Biochemist: A phenylalanine on a helix sits at the centre of this site, on a putative pterin-4-alpha-carbinolamine dehydratase from Alphaproteobacteria.

The target reads: MTNNNSVKLKNIEIKKLVSHLNGWTLDQEYKAIIKSFVFKDFEEAFSWMISISSIAEEMNHHPEWKNVYNKVDVLLSTHDVLGLTKKDFLLAKLMDKEFEK

The starting minibinder, of 94 residues, reads: STVERRLRTAIKLSAQALKKLIAKFKKKGLGPKQIEKEIKKYIRFFIRFFKKYIKFLGKKSGNISKKLARNSIKKLIKALNQVYKDWLKEVAKQ

Predicted complex (target, then binder):
Amino acid sequence: MTNNNSVKLKNIEIKKLVSHLNGWTLDQEYKAIIKSFVFKDFEEAFSWMISISSIAEEMNHHPEWKNVYNKVDVLLSTHDVLGLTKKDFLLAKLMDKEFEK
Amino acid sequence: STVERRLRTAIKLSAQALKKLIAKFKKKGLGPKQIEKEIKKYIRFFIRFFKKYIKFLGKKSGNISKKLARNSIKKLIKALNQVYKDWLKEVAKQ
């Protein structure tokens, strides 16, 4: 079953979707969006990562991320299509929502 | 099942986080005794967090069996202790 959320987005759609996000940087080739999340301490960063991992598992879509102490650097992309899909933007919104709690 | 995958992911992330914390403490210049104290502190944190996480998942997906919870906690403890043992081996080589 083809899921519309898994289709490679065109640049005009990506620009529109990025314009609705806060603090995400679009790479020059329109293949990834990037954001760094800074937390009070390691425990808050880890708790957030666990929450996101549960969401990512539900979506079957996982971030590329690196945790260093209280900071989590995130890169979202869809390798299967060598670009961005709606899943990348949905996960970005959920990451921001969890962070703002 | 989805619950089992989420528990496996949490175990993996906990062990990976402990390894990275140890690397951070070494970079900060902490000695072996101080690093050992931090390892034990964070192992207790990961176990407490994981128990809360099991409770959270049980509320969303229905109760998690006592057997699954016990086995998952045992797996977490084994993974964390392996990180500690690997660190002890590194210290012993110095």

How do they meet?

Structural biologist: Binder helices 1 and 2 cover that residue, target F46, and its neighbours F42 and I50, while two binder arginines pair with target E57 and E58. Every structure and binding outcome here is computed, not measured.

Biochemist: On binder helix 1, T9 grazes target S53 and E57, and S14 grazes target F46. How does T9Y/S14I change affinity?

Structural biologist: It probably lowers it, and no reliable bound arrangement is predicted. The larger side chains may crowd the interface, but their effects cannot be separated here. The starting design remains the parent sequence.

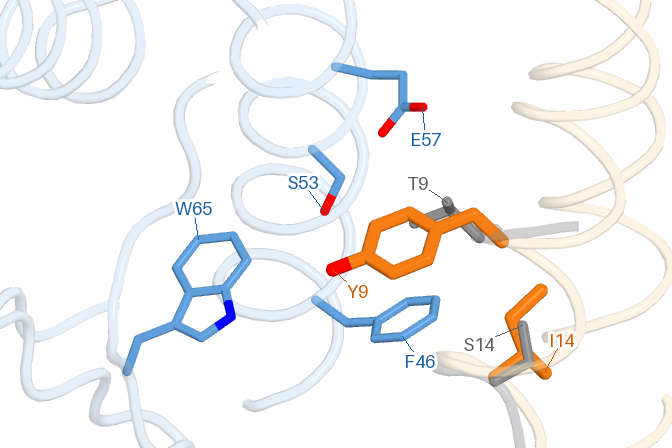
T9Y/S14I, with old side chains in gray, new ones in orange, and target F46, S53, E57 and W65 in blue. Here and below, any dashes link polar atoms that lie close in one sampled model; the text follows the consensus of the predictions, so the two can differ.

Biochemist: Binder K20, on helix 1, just reaches target N67. Does K20N favour or disfavour binding?

Structural biologist: It strongly favours predicted binding and enters the parent sequence. N20 hydrogen-bonds to the backbone of target N67. A short amide probably meets that strand more precisely than a long, flexible lysine can.

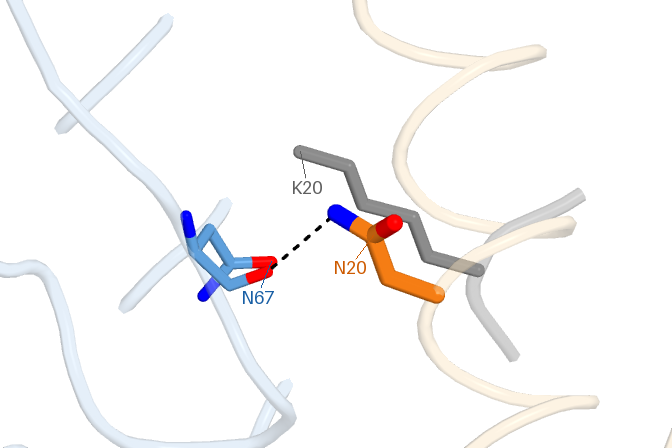
K20N beside target N67.

Biochemist: Binder A10, on helix 1, lightly contacts target F46 and I50. Does the A10L variant gain or lose affinity?

Structural biologist: It loses a great deal of predicted affinity, so alanine stays. Leucine does pack against both residues, but its bulk may keep the helix from settling against the target.

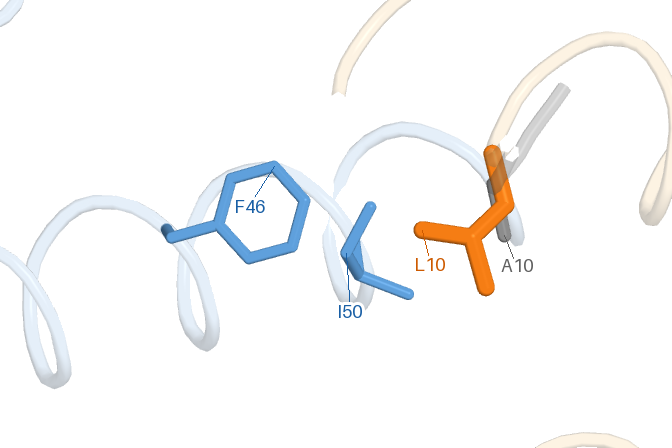
A10L with target F46 and I50.

Biochemist: Back to binder S14 and its glancing contact with target F46. How does S14L alone change affinity?

Structural biologist: It is predicted to lower it sharply, and serine stays. No dependable complex emerges. Both variants with a bulkier residue here fare worse, which suggests there is little room.

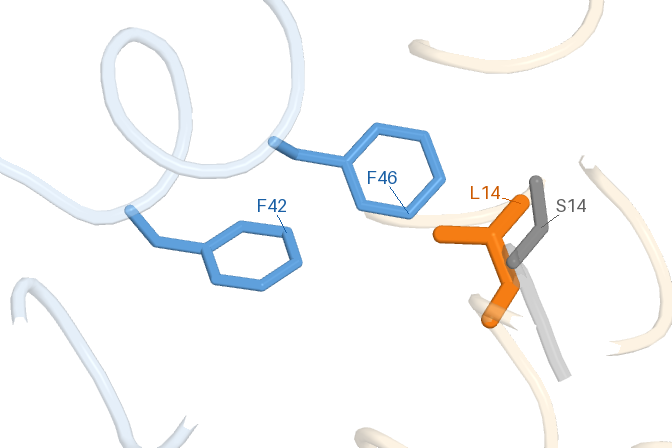
S14L near target F42 and F46.

Biochemist: The binder's own F46, on helix 2, rests against target F42 and F46. Is F46Y favourable for binding?

Structural biologist: It heavily disfavours modelled binding and is dropped. The binder has no well-defined placement, perhaps because the added hydroxyl would be buried among nonpolar rings without a hydrogen-bond partner.

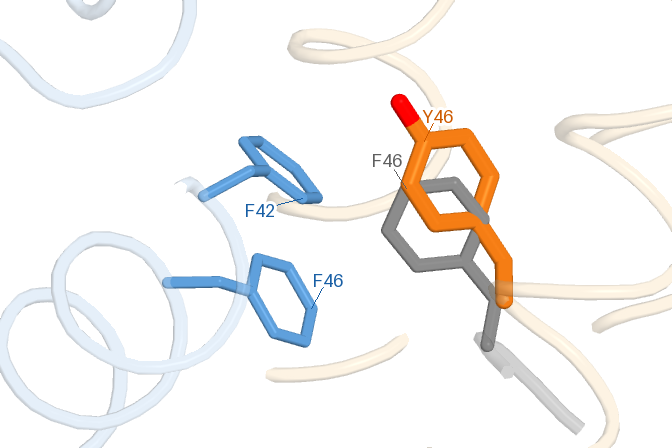
Binder F46Y with target F42 and F46.

Biochemist: Binder F49, on helix 2, covers target F46, S47 and I50. Does F49L gain or lose affinity against the parent sequence?

Structural biologist: The computed loss is large, so F49 stays. Leucine reaches only target F46. Binder R6 loses its salt bridge to target E58, and binder Y53 trades a hydrogen bond with target S54 for packing. The ring's breadth seems necessary to seat the binder.

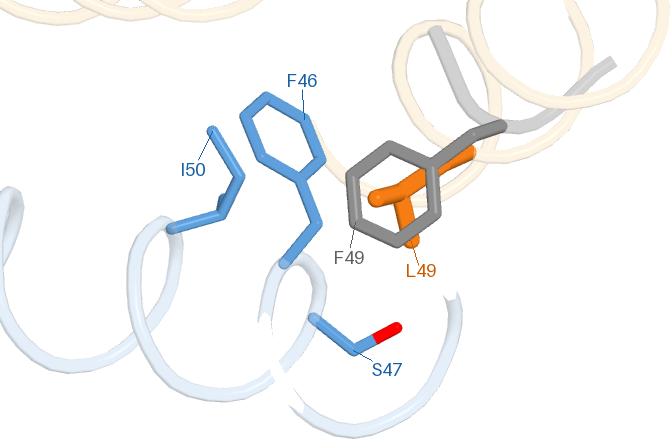
F49L against target F46, S47 and I50.

Biochemist: Binder L21, on helix 1, touches target F42 and Y69. What does L21F do to affinity?

Structural biologist: It lowers predicted affinity markedly and is not kept. Phenylalanine retains both partners, but binder Y42 loses target F42 and binder F45 loses target F46. The rigid ring may displace helix 2.

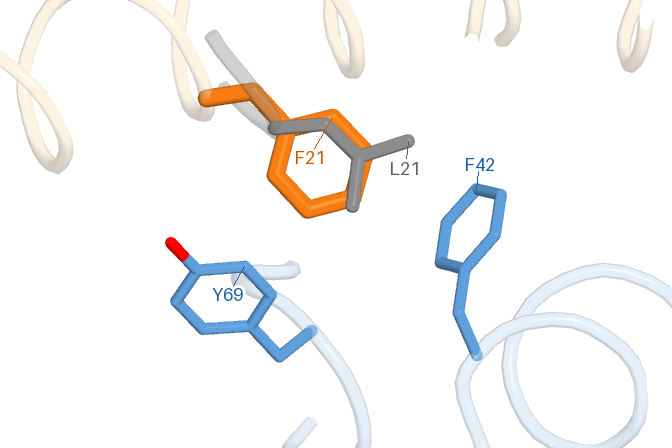
L21F with target F42 and Y69.

Biochemist: Binder F45, on helix 2, lies against target F42, E43 and F46. Does F45W favour or disfavour binding?

Structural biologist: It favours binding in the predictions and is carried forward. Tryptophan contacts the same residues, and its larger ring plausibly covers them more fully.

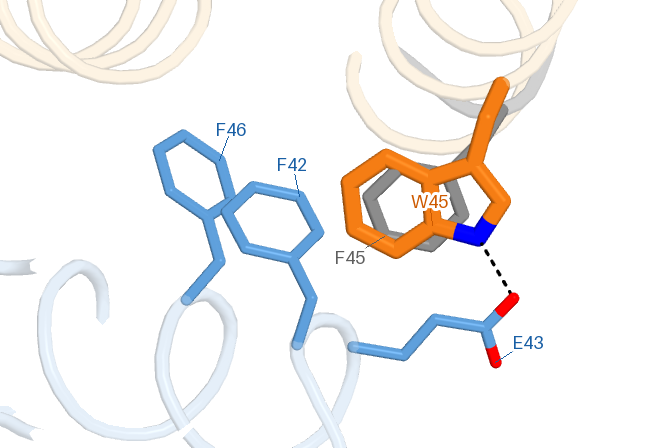
F45W beside target F42, E43 and F46.

Biochemist: Binder L13, on helix 1, nestles among target F46, I50 and W65. Does the L13F variant gain affinity or lose it?

Structural biologist: It is predicted to lose heavily, so leucine remains. The variant finds no convincing bound position. This hollow probably fits a branched aliphatic side chain better than a wide, flat ring.

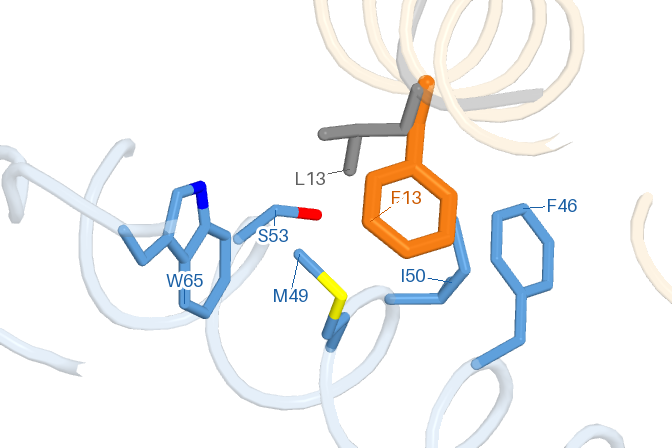
L13F laid onto the parent sequence's pose, with target F46, M49, I50, S53 and W65.

Biochemist: Binder K24, on helix 1, leans on target V68 and Y69. How does K24Y change affinity?

Structural biologist: It raises expected affinity and joins the parent sequence. Y24 packs against target Y69, where a ring likely offers a firmer surface than a mobile lysine chain.

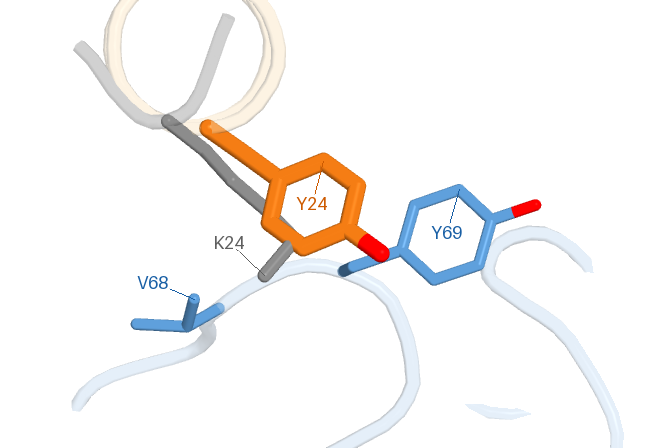
K24Y near target V68 and Y69.

Biochemist: Return to binder F46, against target F42 and F46. Does F46S help or hinder binding?

Structural biologist: It greatly hinders predicted binding, and phenylalanine stays. Serine makes no lasting target contact. Binder S14 now packs against target F46 and binder W45 hydrogen-bonds to target E43, but binder L13 and L21 lose target I50 and F42, respectively. Removing the ring probably leaves a cavity that unsettles the core.

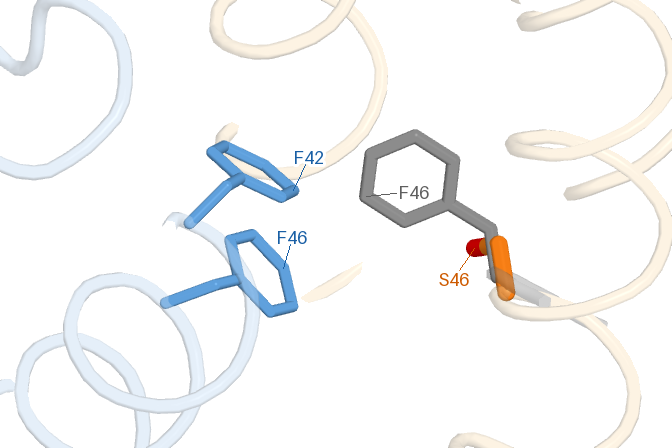
Binder F46S with target F42 and F46.

Biochemist: Binder Y24 rests on target Y69. Does Y24F gain or lose affinity?

Structural biologist: Neither; computed affinity is about the same, and the parent sequence keeps tyrosine. Phenylalanine contacts target V68 and Y69, suggesting that the ring matters more than the hydroxyl.

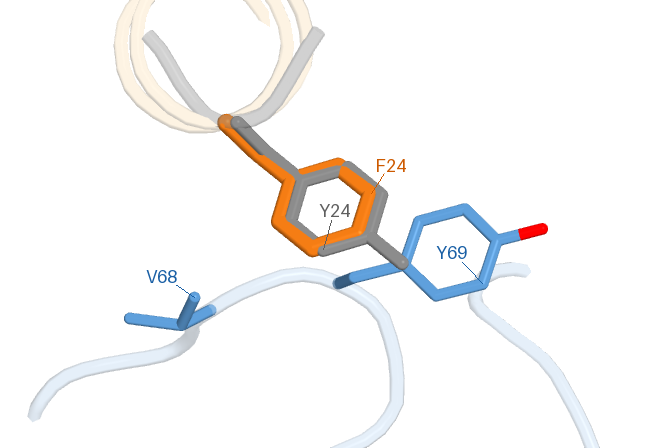
Y24F beside target V68 and Y69.

Biochemist: On helix 1, binder R6 touches target S54 and forms a salt bridge with E58, while binder L21 contacts target F42 and Y69. How does R6K/L21M change affinity?

Structural biologist: It raises predicted affinity, and both mutations are kept. K6 retains the arginine's contacts, adds a hydrogen bond to target S54, and packs along E57 and E58. M21 keeps the leucine's partners. Binder F25 gains contact with target Y69, while binder Y53 loses its hydrogen bond to target S54. Lysine may fit the acidic patch better, and methionine may flex where phenylalanine cannot, but neither can be credited alone.

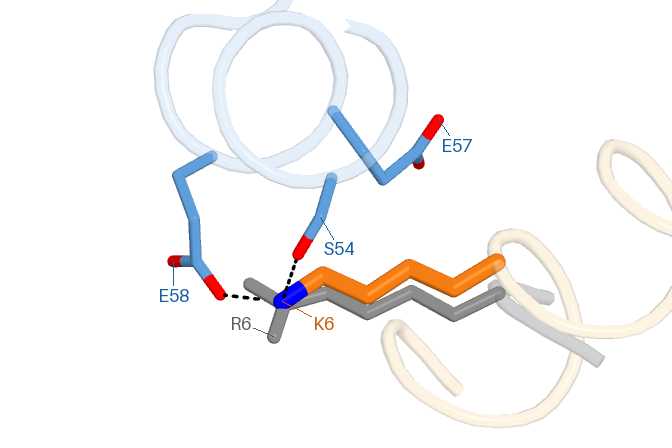
R6K with target S54, E57 and E58.

Biochemist: Binder F49 still spans target F46, S47 and I50. Does F49D favour or disfavour binding?

Structural biologist: It strongly disfavours modelled binding and is set aside. No trustworthy complex appears. Aspartate removes the ring and would put a charge against a largely nonpolar surface, probably at a high cost in lost hydration.

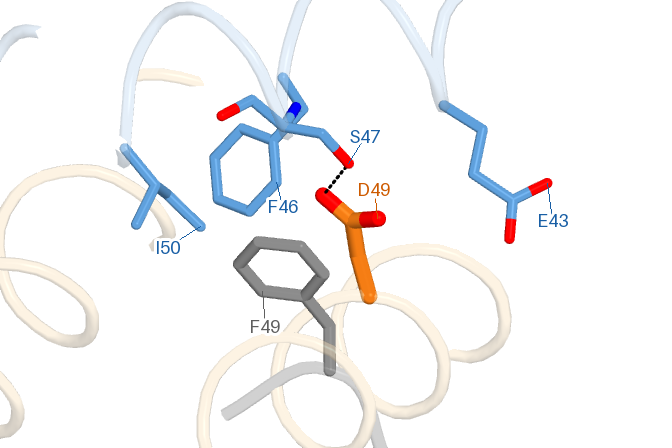
F49D near target E43, F46, S47 and I50.

Biochemist: Binder R5, on helix 1, lies along target E57 and forms a salt bridge with it. Does the R5V variant gain or lose affinity?

Structural biologist: Neither; predicted affinity is roughly conserved, and arginine stays. Valine keeps the packing without the charge pair, so that salt bridge may contribute little.

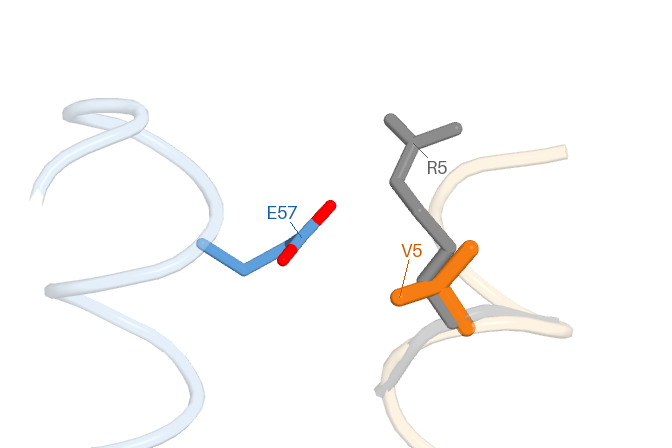
R5V beside target E57.

Biochemist: From that same pairing of binder R5 with target E57, how does R5I change affinity?

Structural biologist: It is expected to leave it about unchanged, so the parent sequence stands. Isoleucine also rests against target E57. As with valine, nonpolar contact appears sufficient, perhaps because water competes with the charge pair.

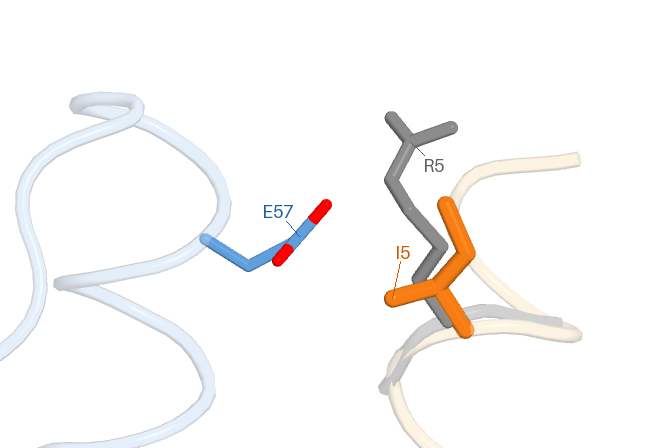
R5I beside target E57.

Biochemist: Which design comes out best overall?

Structural biologist: The one carrying R6K/K20N/L21M/K24Y/F45W. It is predicted to bind far better than the start, with a confidently modelled interface.

Its sequence is: STVERKLRTAIKLSAQALKNMIAYFKKKGLGPKQIEKEIKKYIRWFIRFFKKYIKFLGKKSGNISKKLARNSIKKLIKALNQVYKDWLKEVAKQ

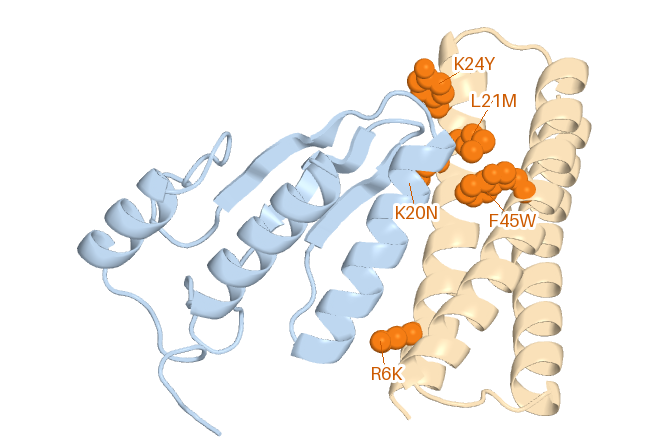
The whole final complex, with the target pale blue, the binder pale orange, and side chains that differ from the start as orange spheres.

Biochemist: What does this target want from a binder?

Structural biologist: The predictions favour a closely fitted hydrophobic cover for target F42, F46 and I50. On the binder, that means leucine at 13, tryptophan at 45 and phenylalanines at 46 and 49, with small residues at 10 and 14.

Around that core, they favour a short amide at binder position 20 for the backbone of target N67, and an aromatic ring at 24 for target Y69. Binder K6, by the target's glutamates, and M21, by target F42 and Y69, are supported only as a pair. Binder position 5 accepts arginine, valine or isoleucine.

The changes to avoid in the binder are extra bulk at 10 or 14, phenylalanine at 13 or 21, a hydroxyl-bearing residue at 46, and a smaller or charged side chain at 49.